Substitutions in a minibinder against a Corynebacterium DUF4926 protein

The target is a DUF4926 domain-containing protein from Corynebacterium, and the sequence used may be one domain of it.

Target sequence: MPFNLFQTVRLTTDIPADESIDPPEPALSAGTTGTVVDLLDGTAYLVEFADDQGRTIALPALTEDQITRA

Starting minibinder, 94 residues: NREQAEKAWESFSEEEKKEAIEILEKLFEKNPELKERFEEYAEMAKNGGGDFSPEEKAEFRRNLLRLFFKVAQNQPLPRNYRKLLVLILLLLFQ

The predicted pose of the binder on its target:
């Protein structure tokens, strides 16, 4: 298991905006850091991204190859 | 997955765990929508967690965490209790 709960991780790729949800989540750039908040069933991680004021801006489900150690 | 959450939860003192539960109860009092979503999630777990696919369970956890983080950003929570509250939500499913 390469990533742990509450680990700081960094995007390896751009993640497109998700306008299908309310509120919509903005696009995220490669290199953006986030925090693992759920170890989904072995195939994905739920990762929280926040703005500079600590407000959550996105909570995408990401695969192992979409994140790396920060 | 559950093992990491359980180990993290057990790494906190009993005092910290009790305080986290009290904080969660106060969040529910101030935010009835959060309470309602948590109760739906808990009922889903009790009512037949085995009848839901892993993807369905994950989507419910994602939606509950999204609402929790939205509520939490309006209130100053100590960082340790933010982790404890996430752990409570995650450990609801066995």
């Amino acid at each position: 298991m390469p990533f742990n709960l509450f680990q700081t991780v960094r995007l390896t790729t751009d993640i497109p905006a998700d306008e299908s949800i309310d509120p919509p989540e903005p696009a995220l750039s490669a290199g953006t850091t986030g925090t693992v908040v759920d170890l989904l069933d072995g195939t994905a991680y739920l990762v929280e991204f926040a703005d500079d004021q600590g407000r959550t801006i996105a909570l995408p489900a990401l695969t192992e190859d979409q994140i790396t150690r920060a | 997955n559950r093992e990491q959450a359980e180990k993290a939860w057990e790494s906190f003192s009993e005092e910290e765990k009790k305080e986290a539960i009290e904080i969660l109860e106060k969040l529910f009092e101030k935010n009835p929508e959060l309470k309602e979503r948590f109760e739906e999630y808990a009922e889903m777990a009790k009512n037949g967690g085995g009848d839901f696919s892993p993807e369905e369970k994950a989507e419910f956890r994602r939606n509950l965490l999204r609402l929790f983080f939205k509520v939490a950003q309006n209130q100053p929570l100590p960082r340790n209790y933010r982790k404890l509250l996430v752990l409570i939500l995650l450990l609801l499913f066995q």

The target's site includes the strand residues Phe6, Val37, Asp38, Leu39, Leu40, Asp41, Leu46 and Glu48, with the loop residues Leu5, Asp18, Glu25, Arg55, Thr56 and Leu59. The binder meets it mainly through helices 1, 4 and 5. All structures and outcomes here are computed predictions, and no binding has been measured. Each mutant is made from the running best and compared with it.

1. Gln4Leu, Arg61Trp and Leu90Asn give a mutant that is far inferior by the score. In the starting binder, Gln4 hydrogen-bonds to the target's Asn4 and Leu5 backbone, Arg61 forms a salt bridge with the target's Asp38, and Leu90 packs against its Leu5 and Asp38. The mutant has no reliable placement. Lost polar bonds or lost nonpolar packing could be responsible.

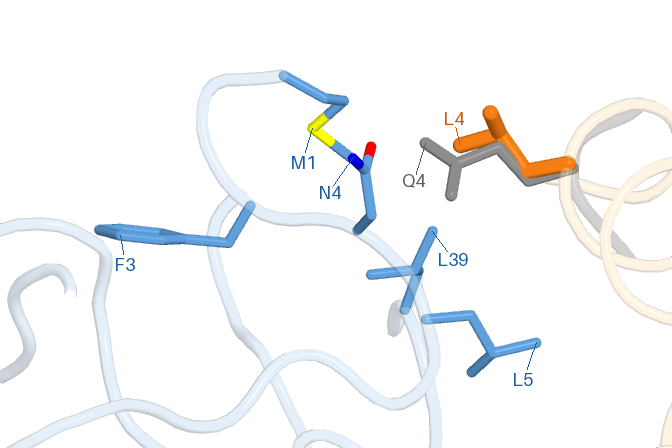
Gln4Leu near the target's Asn4, Leu5 and Leu39, with the old side chain gray, the new one orange and target residues blue. These views use one predicted model apiece and draw its polar contacts as dashes; the description keeps to bonds found in a majority of the models.

2. Leu87Arg, in helix 5, is inferior by the score. The leucine rests against the target's Phe6, and with arginine the model cannot place the binder with confidence. A long, charged side chain probably suits this nonpolar patch poorly.

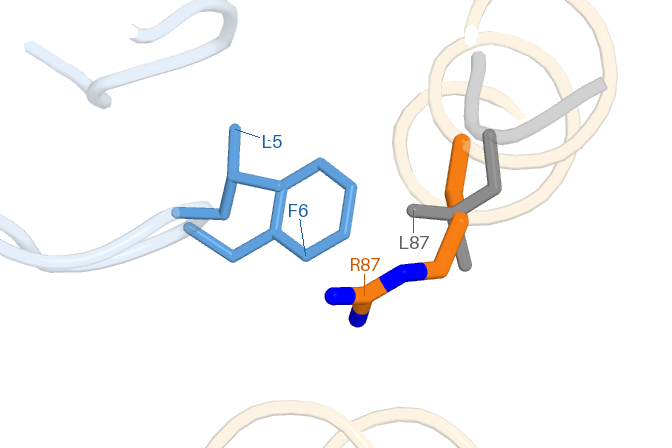
Leu87Arg beside the target's Leu5 and Phe6.

3. Ala5Met, in helix 1, is superior by the score and becomes the running best. The alanine only grazes the target's Leu5, whereas methionine packs against the target's Asp38, plausibly filling space that a methyl group cannot reach. Elsewhere, binder Ala58 gains packing on the target's Leu40, and binder Arg62 a salt bridge to its Asp18. Binder Arg61 and Leu90 each give up some packing.

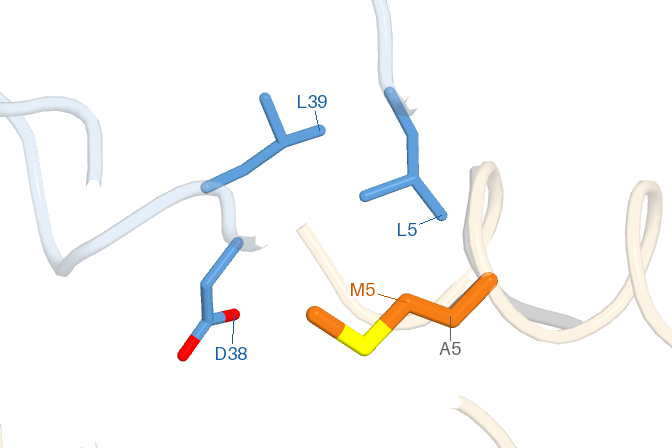
Ala5Met with the target's Leu5, Asp38 and Leu39.

4. With Arg61Phe and Leu87Arg, the mutant is far inferior by the score. No dependable pose emerges. Phenylalanine cannot replace binder Arg61's salt bridge to the target's Asp38, and the leucine against the target's Phe6 is gone again. Leu87Arg is already unfavorable alone, so the share due to Arg61Phe is uncertain.

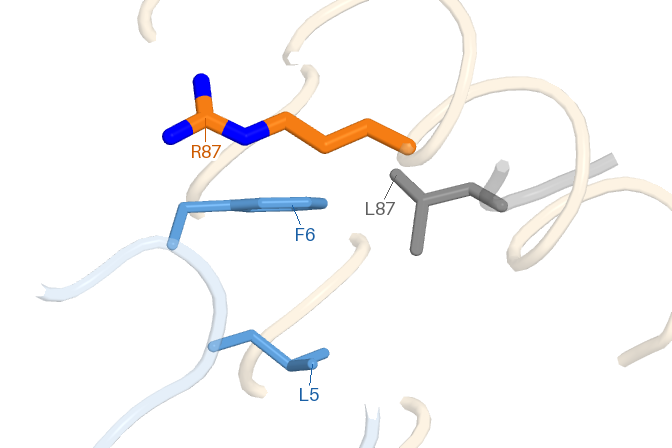
Leu87Arg next to the target's Leu5 and Phe6.

5. Pro54Ser with Lys83Gln is superior by the score, and both are carried forward. In helix 4, the proline hardly reaches the target's Asp41, while serine hydrogen-bonds to it. In helix 5, glutamine packs on the target's Phe6 as lysine does, but without a charge. The new hydrogen bond is a plausible source of the gain, although neither substitution is tested alone.

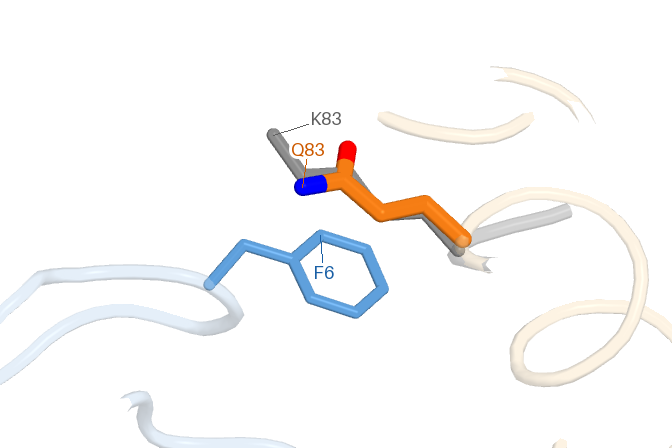
Lys83Gln and the target's Phe6.

6. Leu65Asp and Gln73His leave the design far inferior by the score, and its pose is uncertain. Binder Leu65 lies in light contact with the target's Val37, Asp38, Leu46 and Leu59, and binder Gln73 brushes its Arg55 and Thr56. An aspartate among nonpolar groups and near another carboxylate is probably costly, though the histidine may contribute.

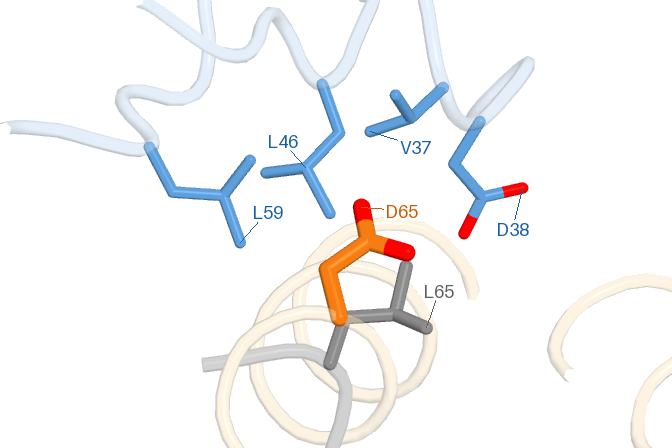
Leu65Asp near the target's Val37, Asp38, Leu46 and Leu59, with the mutant laid onto the earlier design's pose.

7. The helix 5 pair Val86Tyr and Leu90His is far inferior by the score. Tyrosine keeps valine's contact with the target's Phe6 and adds its Val37 and Glu48. Histidine retains packing on the target's Asp38 and hydrogen-bonds to its Val37 backbone. However, the pose shifts, and despite new contacts elsewhere, binder Gln4 and Ser54 lose their hydrogen bonds to the target's Asn4 and Asp41. The bulkier rings may gain local contacts at the expense of the overall fit.

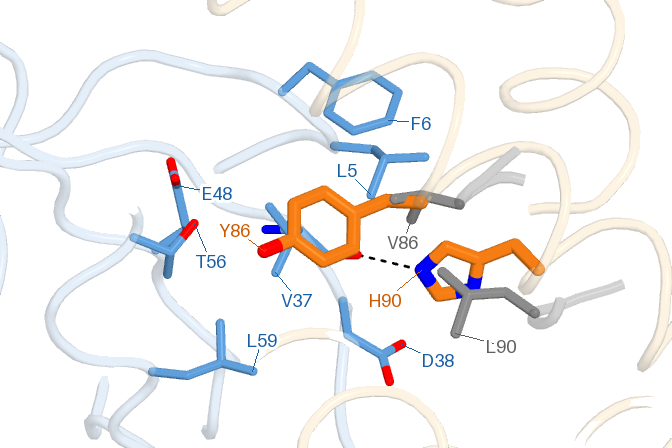
Val86Tyr and Leu90His with the target's Phe6, Val37, Asp38 and Glu48.

8. Combining Met5Gly, Leu65Gln and Leu90Gly makes a mutant far inferior by the score. It finds no trustworthy position on the target. All three original side chains lie near the target's Asp38, with Leu90 packed against it. The substitutions remove nonpolar surface from three helices, and the glycines may also destabilize the helices they sit in.

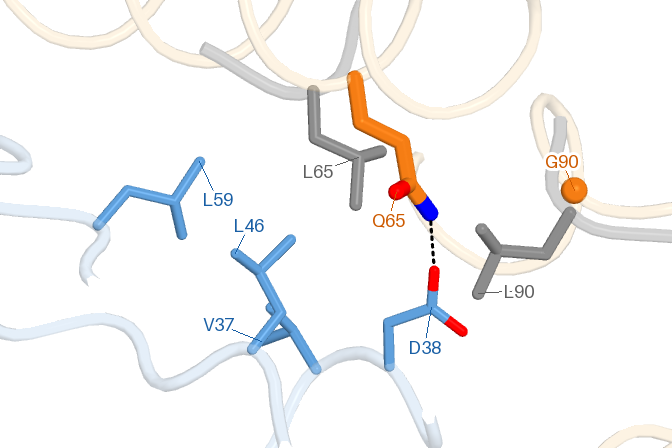
Leu65Gln and Leu90Gly near the target's Val37, Asp38, Leu46 and Leu59.

9. Gln73Glu, in helix 4, is superior by the score and joins the running best. The glutamine makes only glancing contact with the target's Arg55 and Thr56, while glutamate packs against Arg55. Opposite charges probably help, although no salt bridge is seen. The gain comes despite binder Gln4 losing its hydrogen bond to the target's Asn4.

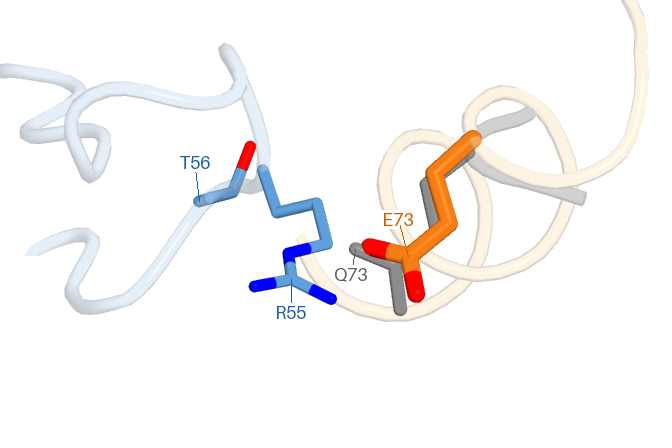
Gln73Glu beside the target's Arg55 and Thr56.

10. Lys18Gln and Phe60Ile together are superior by the score, so both are kept. Neither position, in helices 2 and 4 respectively, touches the target consistently before or after. The binder even loses contacts with the target's Asp18, Ile21 and Leu40. The contacts do not explain this result, which may reflect a change within the binder's own fold.

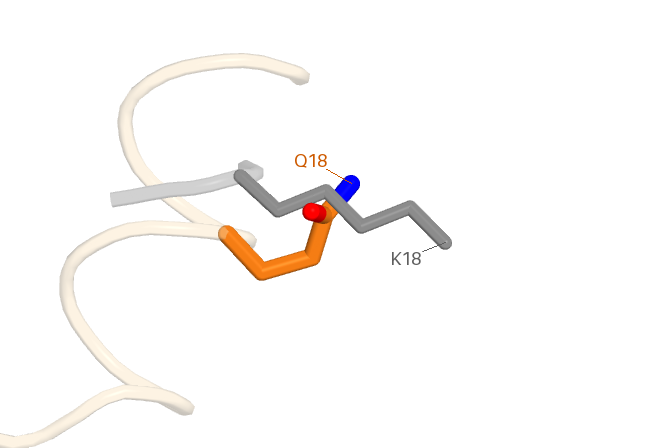
Lys18Gln, with no target residue close enough to be drawn.

11. Asn1Ser with Arg62Lys is about level by the score, and the running best stands. Binder Asn1 packs on the target's Leu39 and hydrogen-bonds to its Leu40 backbone, whereas serine only skims Leu39. Lysine keeps arginine's packing on the target's Leu46 but loses the salt bridge to its Glu25 and the packing and backbone hydrogen bond at its Leu59. These contacts appear dispensable here, at least with a positive charge still at binder position 62.

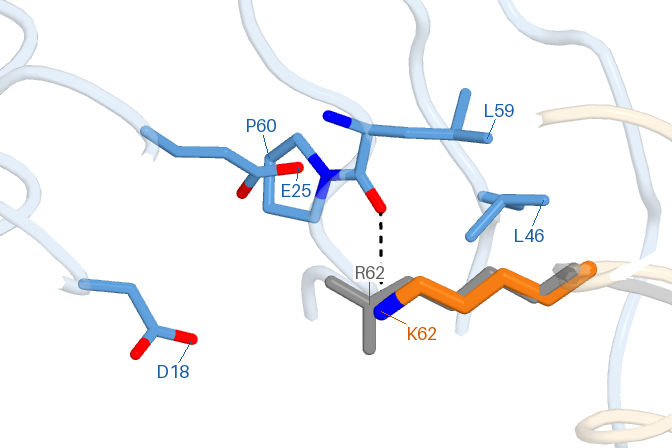
Arg62Lys among the target's Asp18, Glu25, Leu46 and Leu59.

12. For Met5Ile with Gln83Leu, the result is far inferior by the score. In the running best, Met5 packs on the target's Leu39 and Gln83 on its Phe6, but the mutant cannot be positioned reliably. Both new side chains are nonpolar and branched, which suggests that shape matters as well as hydrophobicity.

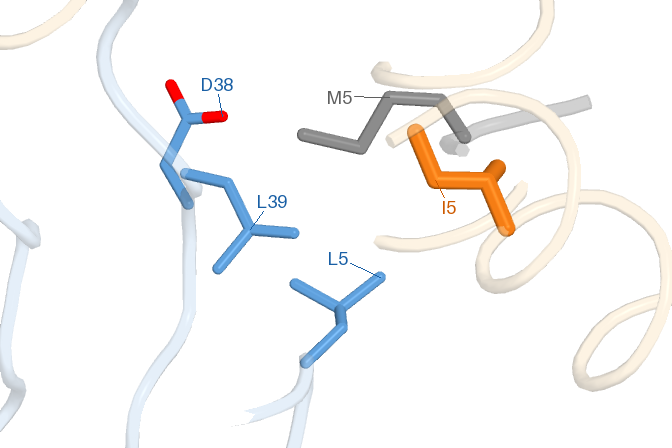
Met5Ile with the target's Leu5, Asp38 and Leu39.

13. Met5Ile paired with Gln83Met is far inferior by the score. Isoleucine packs on the target's Leu5 instead of its Leu39, and the new methionine makes no lasting contact, giving up the target's Phe6. Binder Arg62 and Leu87 also lose contacts. Met5Ile, shared with the previous mutant, may be the cause, since isoleucine lacks methionine's reach. However, both mutants also make binder position 83 nonpolar.

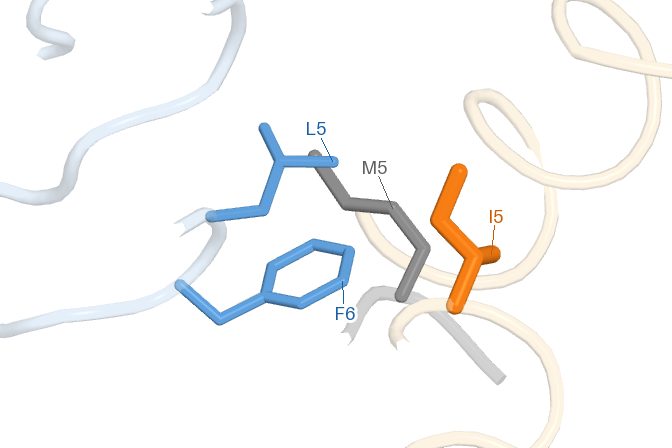
Met5Ile near the target's Leu5 and Phe6, with the old binder laid onto the new pose.

14. Leu65Tyr, Phe69Trp and Leu87Ile produce a design far inferior by the score, with no well-defined pose. Binder Phe69 fits against the target's Val37, Glu48, Thr56 and Leu59, with Leu65 one helical turn away. Enlarging both probably crowds this surface. Isoleucine may also fit the target's Leu5 and Phe6 less well than binder Leu87 does.

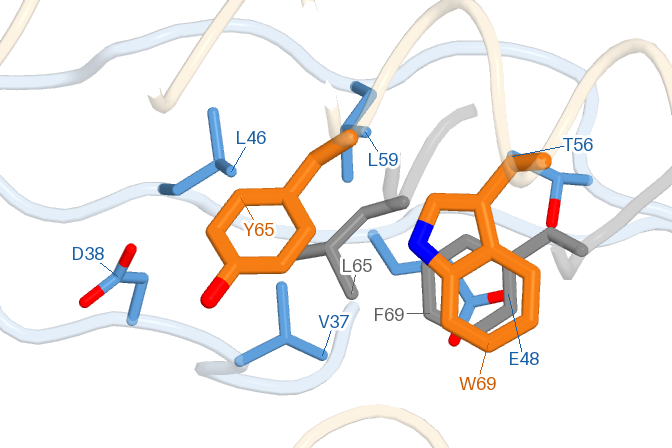
Phe69Trp and Leu65Tyr facing the target's Val37, Leu46, Glu48, Thr56 and Leu59.

15. The helix 4 substitutions Arg62Gln and Arg66Lys are far inferior by the score. Lysine preserves Arg66's salt bridge to the target's Glu25 and adds packing on its Leu59. Glutamine keeps the Leu46 contact and Leu59 backbone hydrogen bond on the target, but loses Arg62's bridge to Glu25 and packing on Leu59. Mutant 11 loses those too at no evident cost, so the missing positive charge or the change at binder position 66 is a likelier explanation.

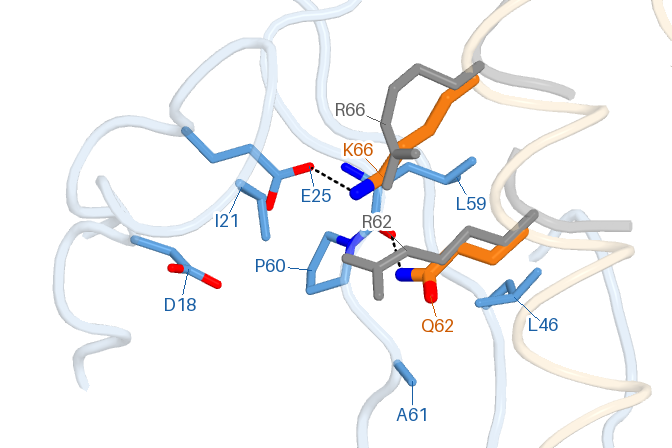
Arg62Gln and Arg66Lys near the target's Asp18, Glu25, Leu46 and Leu59.

16. Arg2Lys, Gln4Lys and Ala8Val, all in helix 1, are superior by the score and enter the running best. Binder position 2 has no persistent target contact in either form, and Lys4 packs on the target's Leu39 as glutamine does. Ala8 scarcely meets the target's Leu5, whereas valine packs against its Phe6. This added nonpolar contact may explain the gain, though the lysines could contribute.

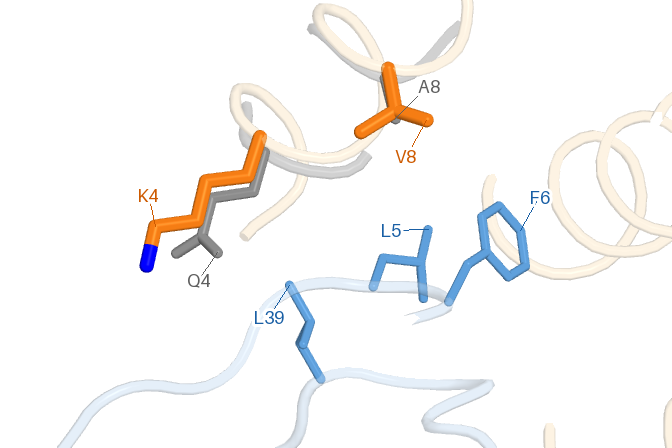
Gln4Lys and Ala8Val with the target's Leu5, Phe6 and Leu39.

Mutant 16 is the best design overall. It is far superior to the start by the score, and its interface is predicted with confidence. It carries Arg2Lys, Gln4Lys, Ala5Met, Ala8Val, Lys18Gln, Pro54Ser, Phe60Ile, Gln73Glu and Lys83Gln.

Final sequence: NKEKMEKVWESFSEEEKQEAIEILEKLFEKNPELKERFEEYAEMAKNGGGDFSSEEKAEIRRNLLRLFFKVAENQPLPRNYRQLLVLILLLLFQ

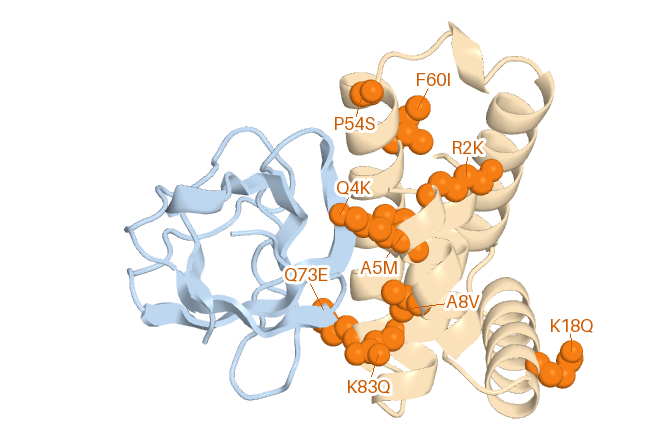
The whole final complex, with the target pale blue, the binder pale orange and the side chains that differ from the start as orange spheres.

The predictions favor a binder that covers the target's nonpolar patches with closely fitted side chains. Around the target's Leu5 and Phe6, these are binder Val8, Val86, Leu87 and Leu90, with a neutral, polar Gln83 alongside. The target's Leu39 takes a long, unbranched methionine at binder position 5, next to Lys4. The surface from the target's Val37, Leu46 and Leu59 suits binder Phe69, with Leu65 nearby.

Around these patches, the predictions favor complementary polar groups. Binder Arg61, Arg66 and Arg82 pair with the target's Asp38, Glu25 and Glu48, respectively. Binder Ser54 hydrogen-bonds to the target's Asp41, binder Glu73 lies against its Arg55, and binder position 62 appears to accept arginine or lysine.

The predictions argue against arginine at binder position 87. With less certainty, because these substitutions come only in combinations, they also disfavor aromatic residues at 61, a neutral residue at 62, glycine or isoleucine at 5, leucine or methionine at 83, polar residues at 65 or 90, and larger rings at 65, 69 or 86.